Student: The target is ATP synthase subunit F from Bacillota.

Target sequence: MKMYLISDNIDTQIGMRLVGIDGCVAHDSETITAEIKKAVNDPELGILIFTEKAAAMVKEYLNHLKITLHTPLIIEIPDRHGSRDIANSINNMVQESIGLKL

Starting binder: SSRYARVAEEARSGSPASLARAVREVARELGLDEETTEQLVRVFLFLYVQLDGRISERLVERIFEAVARN

Here is the predicted structure of the unmutated complex.
């Protein structure tokens, strides 16, 4: 099972990549739509993640897909910045959660 | 269900470590492999940061259902 991010901004894409989630940056509805079409044709993709701004650019199409598709699960996240701090926090949380530091 | 509710509760009021442990417990109950389990832990910790711990039980359920079906 794979996960993929479509982001309107580089900061979110970098943060996700640093925690092991692949993705792209797209700035217009045409590019986002092309990425969606590739994603829904990938049988290994279980979760497709959008920043809120990216989702807004294709809102009608995305709402249709949420109703008609069983997979992938479509998730929207807030646009947040400070990707290095976010990625460092997540990596530290993962390390703590496996008990190697405690 | 109570297992998805436990994940949402740990996101809201627990620690990152307790959230990750709850995610791993549910993944084990569902028979998910280690690679998938650790990817889910990273996703939930990412959502924990991005949503300030406001991860609903419904969202937890949808994530696990999508993964278990694949």

Tutor: Every structure and change in binding here comes from a computational model, with nothing measured.

Student: What does L51M do in the binder's third helix?

Tutor: Predicted affinity is about the same. Leu51 has no consistent partner, and methionine only grazes the target's Glu76 and Pro78. The starting design remains the running best.

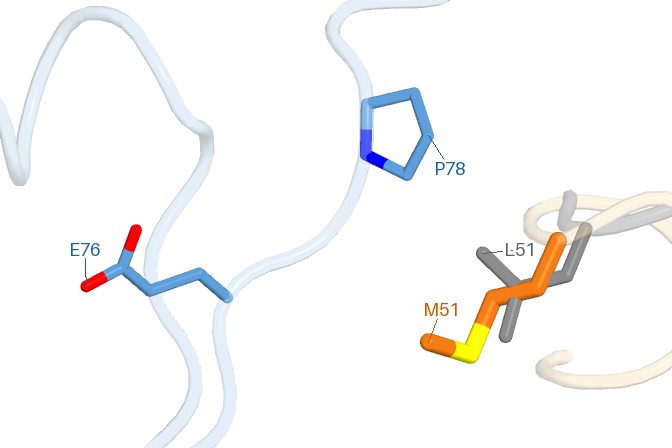
L51M beside target Glu76 and Pro78, with the old side chain gray, the new one orange and target residues blue. Throughout, dashed lines are the polar contacts of just the one model drawn; the description keeps to bonds found in a majority of the models.

Student: And N70D, at the binder's tail?

Tutor: It is predicted to be tolerated. Asn70 rests against the target's Met1 and aspartate lets go, so that contact seems dispensable.

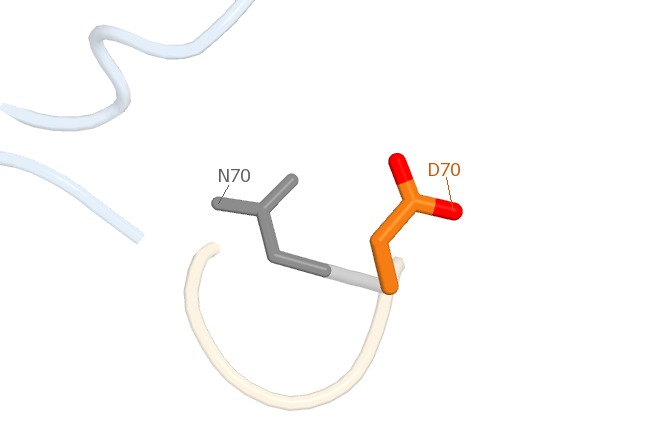
N70D, with no target residue near enough to draw.

Student: What about R69Q, in the fourth helix?

Tutor: The predicted effect is neutral. Arg69 hydrogen-bonds to the target's His70, whereas glutamine just brushes Thr71. That bond apparently contributes little.

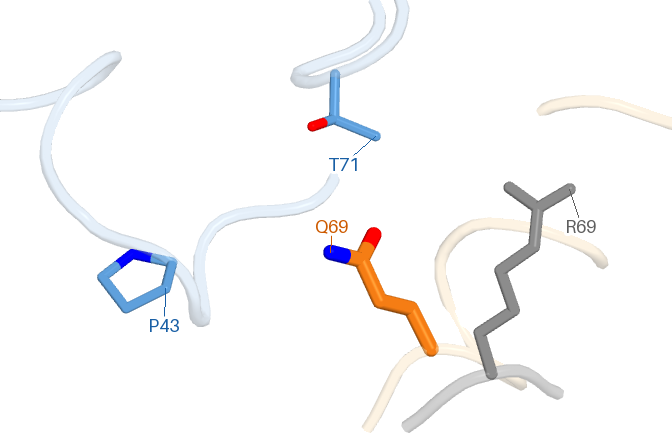
R69Q with target Pro43 and Thr71.

Student: How does Y48D fare in the third helix?

Tutor: Predicted affinity is lower. Tyr48 lies against the target's Met93, and with aspartate the binder has no reliable placement. A negative charge may be unwelcome beside that nonpolar side chain, though there are no new contacts to check this against.

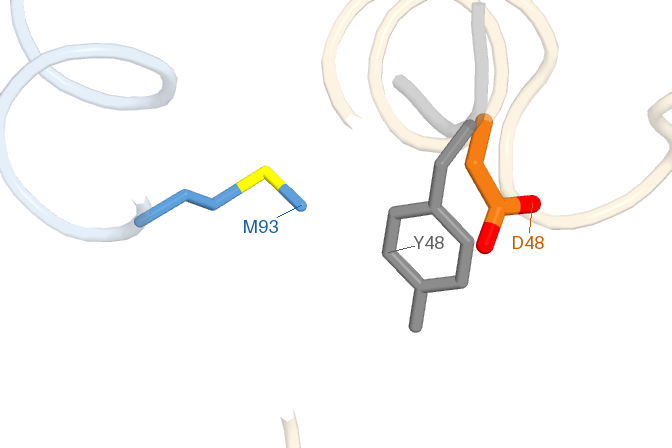
Y48D with target Met93.

Student: Suppose R24E in the second helix comes with A66P in the fourth?

Tutor: The modelled interaction holds level. Arg24's hydrogen bonds to the target's Ser97 give way to a salt bridge from Glu24 to its Lys101. Pro66 meets target Met1, while the binder's Val67 loses that residue and its Phe46 loses target Ile77. Gains and losses may cancel, and neither substitution is kept.

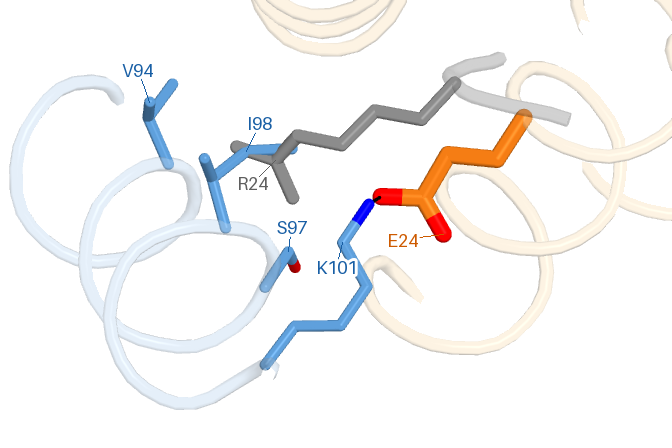
R24E with target Val94, Ser97, Ile98 and Lys101.

Student: What about A17G with A20G, both in the second helix?

Tutor: The pair is predicted to be tolerated. Both alanines only skim the target's Ser97, as do the glycines, so their methyl groups probably bury little surface.

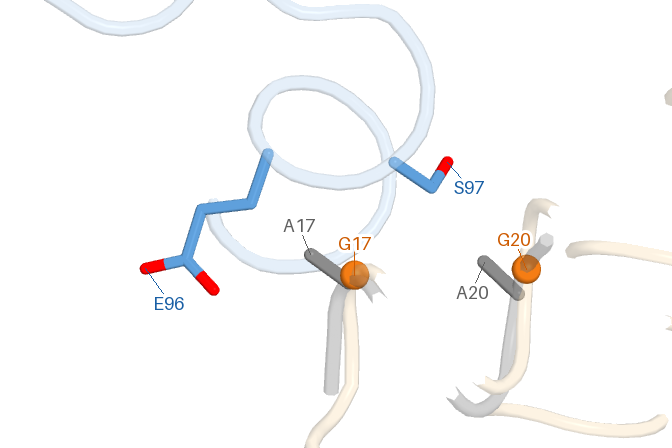
A17G and A20G with target Glu96 and Ser97.

Student: And Q50A, in the third helix?

Tutor: Predicted affinity hardly moves. Gln50 lies against the target's Arg80, with a backbone hydrogen bond between them, while alanine touches Ile77 instead. A small nonpolar contact seems to serve about as well. The starting design is still the running best.

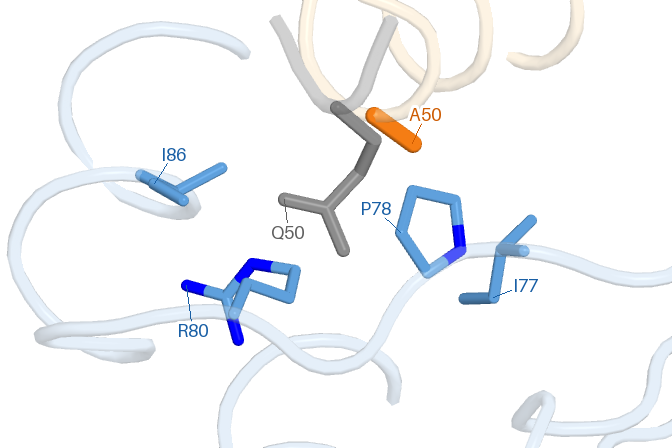
Q50A with target Ile77, Pro78, Arg80 and Ile86.

Student: What happens with V43L in the third helix plus A66R?

Tutor: The predicted effect is positive, and this variant becomes the running best. Leu43 keeps valine's contact with the target's Met3, using a longer side chain. Ala66 hardly reaches the target, but arginine hydrogen-bonds to its Gly46 backbone and lies along Thr71 and Leu73. This variant alone cannot divide the credit.

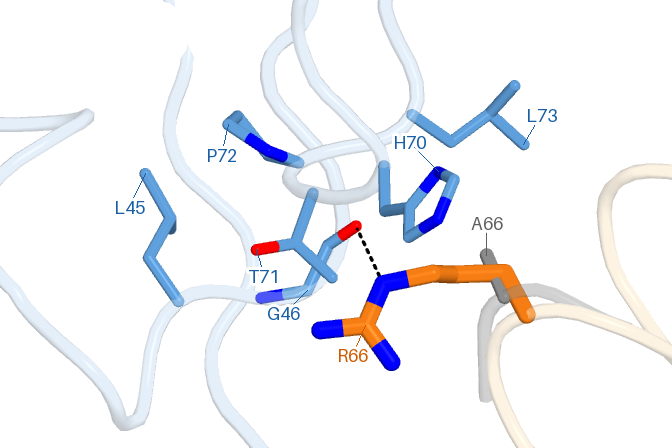
A66R with target Leu45, Gly46, His70, Thr71, Pro72 and Leu73.

Student: On that background, what does P16S do in the second helix?

Tutor: It leaves predicted affinity essentially unchanged. Serine touches the target's Met93 as proline does, so the ring appears unnecessary. Pro16 stays.

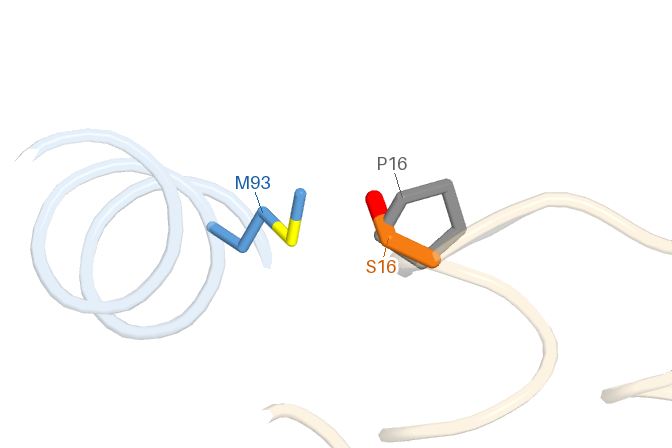
P16S with target Met93.

Student: And L47V, in the third helix?

Tutor: It is predicted to be severely damaging, and the model cannot settle on a bound arrangement. Leu47 only grazes the target's Ile77, so contacts don't explain this. Valine, branched close to the backbone, might disturb the helix or the binder's core.

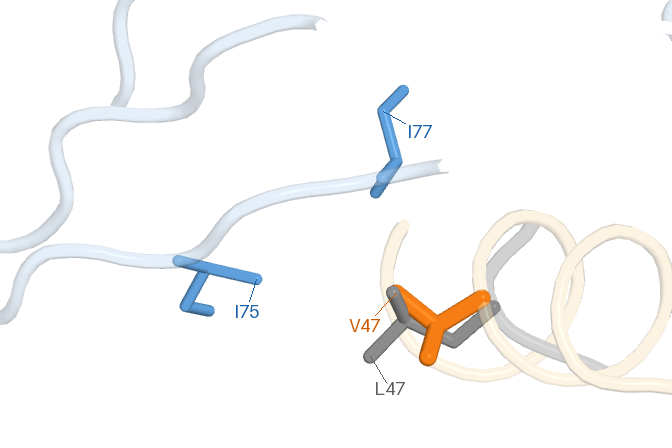
L47V with target Ile75 and Ile77.

Student: What about L40M, in the same helix?

Tutor: The predicted effect is negligible. Methionine sits more snugly against the target's Met3 than leucine does, but the binder's Gln50 loses its backbone hydrogen bond with target Arg80. The running best stands.

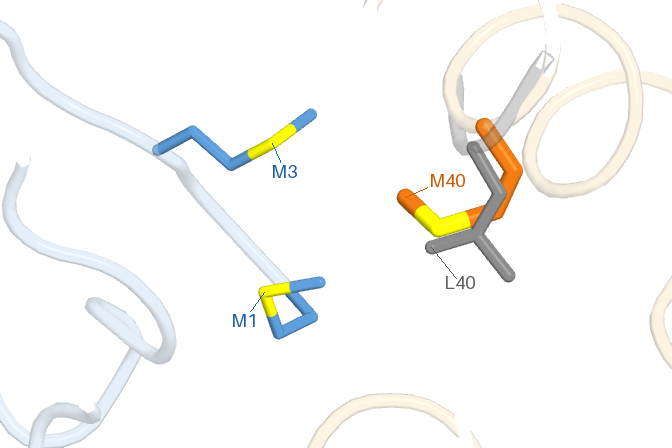
L40M with target Met1 and Met3.

Student: What if L43V restores the valine while Arg66 stays?

Tutor: The modelled interaction gets much weaker. Valine still touches the target's Met3, but contacts shift elsewhere: the binder's Gln50, Leu51 and Ile63 lose target Arg80, Pro78 and Ile75, respectively, while its Phe46 and Leu47 gain partners. Leucine's reach may set how the helix sits on the target's nonpolar strands. Leu43 therefore matters on this background, and Arg66 alone cannot hold the gain.

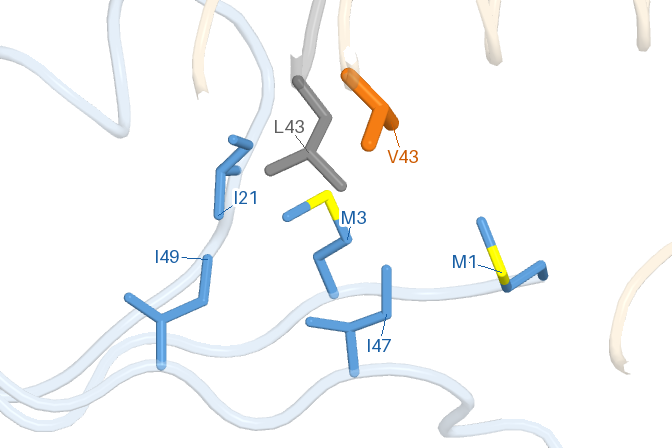
L43V with target Met1, Met3, Ile21, Ile47 and Ile49.

Student: How do L45F and L51Y do together in the third helix?

Tutor: Predicted affinity is far lower. Phe45 keeps leucine's contacts with the target's Met93 and Val94 and adds Ser97. Tyr51 keeps Pro78, hydrogen-bonds to its backbone and adds Ile77. Yet the binder's Arg24 loses its hold on target Ser97. The rings may crowd the interface, though neither can be blamed alone.

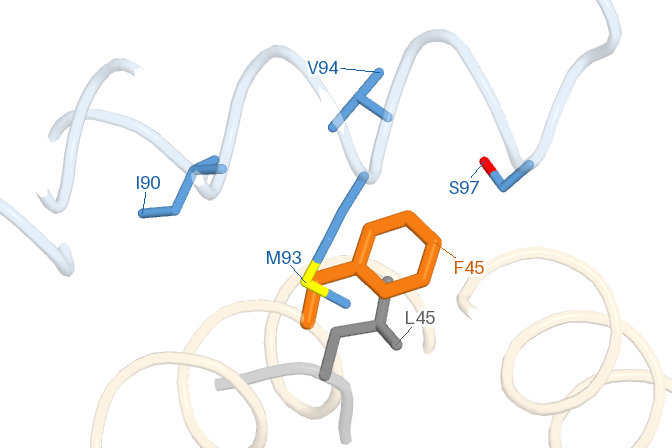
L45F with target Ile90, Met93, Val94 and Ser97.

Student: What does Y48S do?

Tutor: It is predicted to be advantageous, giving a new running best. Serine gives up tyrosine's contact with the target's Met93 and finds no regular partner, while the binder's Phe46 gains target Gly15 and Val19. Removing the ring may let the helix settle differently. That suggests aspartate's trouble here comes from its charge rather than the missing tyrosine.

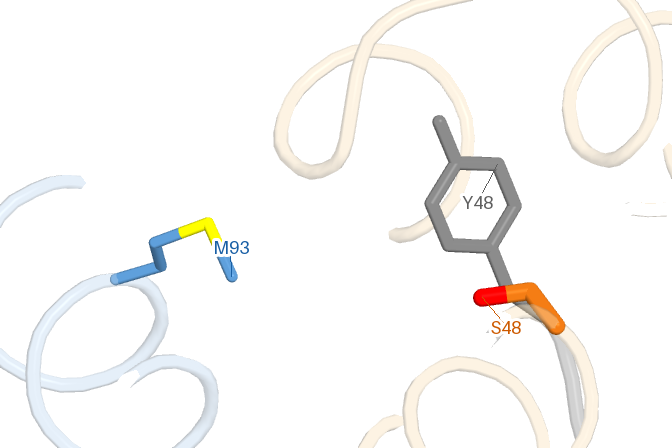
Y48S with target Met93.

Student: And L43V combined with Q50D?

Tutor: The predicted effect is strongly negative, with no dependable complex emerging. In the running best, Leu43 touches the target's Met3 and Ile21, while Gln50 touches Ile77 and Arg80 and hydrogen-bonds to Ser83. Aspartate could in principle pair with Arg80, but it offers no rescue. Since L43V alone is already predicted to be very damaging, aspartate's share is unclear.

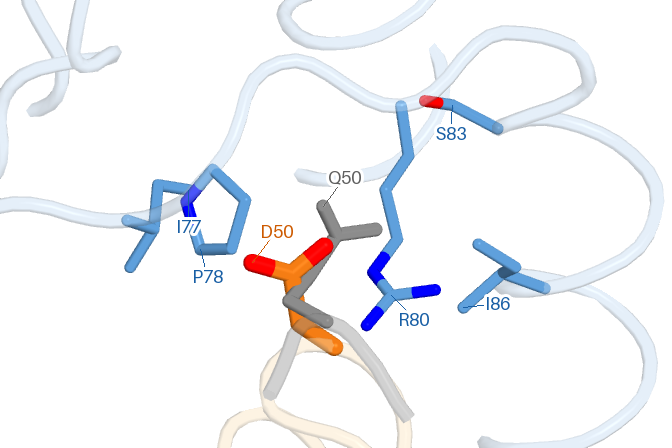
Q50D with target Ile77, Pro78, Arg80, Ser83 and Ile86.

Student: What about Q50M?

Tutor: The modelled interaction gets much stronger, so this substitution is carried forward. Methionine gives up glutamine's hydrogen bond to the target's Ser83, keeps Ile77 and Arg80, and adds Ile86. The binder's Leu45 also gains target Val94 and Ser97. A long nonpolar side chain probably fills the space between the isoleucines better than polar glutamine or short alanine.

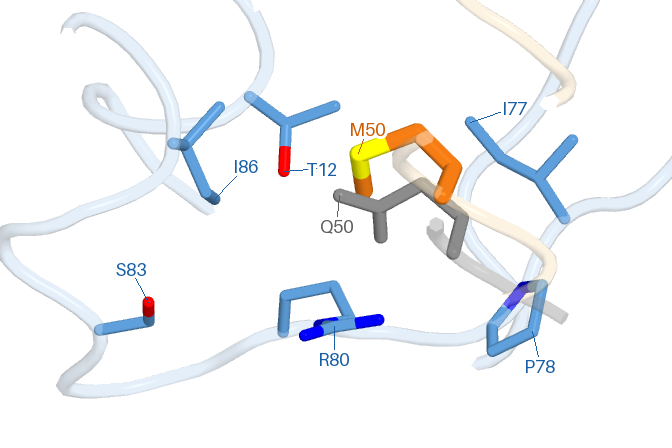
Q50M with target Thr12, Ile77, Pro78, Arg80, Ser83 and Ile86.

Student: Which design is best overall?

Tutor: The one carrying V43L, Y48S, Q50M and A66R. Its predicted affinity is far higher than the starting design's, and its interface is modelled with confidence.

Final binder: SSRYARVAEEARSGSPASLARAVREVARELGLDEETTEQLVRLFLFLSVMLDGRISERLVERIFERVARN

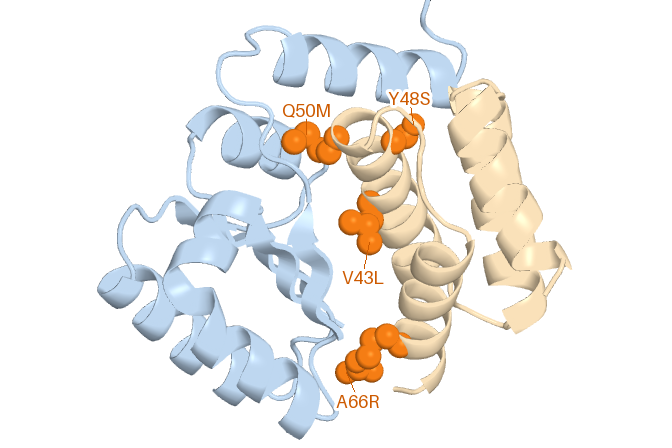
The final complex, with the target pale blue, the binder pale orange and the substituted side chains as orange spheres.

Student: So what does this target want from a binder?

Tutor: The predictions favor a largely nonpolar face on the binder's third helix. They favor leucine at 43, against target Met3 and Ile21, and methionine at 50, against Ile77, Arg80 and Ile86. Binder Phe46 meets target Met16, Val19, Ile77 and Ile90, while Leu45 and Val49 cover Met93, though none of these three binder residues is varied alone. Position 47 is best left as leucine, and 48 does best with small, uncharged serine.

From the fourth helix, Arg66 reaches the target's Gly46 backbone, but its separate benefit is unproven. Peripheral contacts from binder positions 24, 69 and 70 appear replaceable. The predictions disfavor valine at 43 or 47, aspartate at 48, and the pairing of Phe45 with Tyr51. Overall, they favor well-fitted nonpolar side chains over simply adding contacts or hydrogen bonds.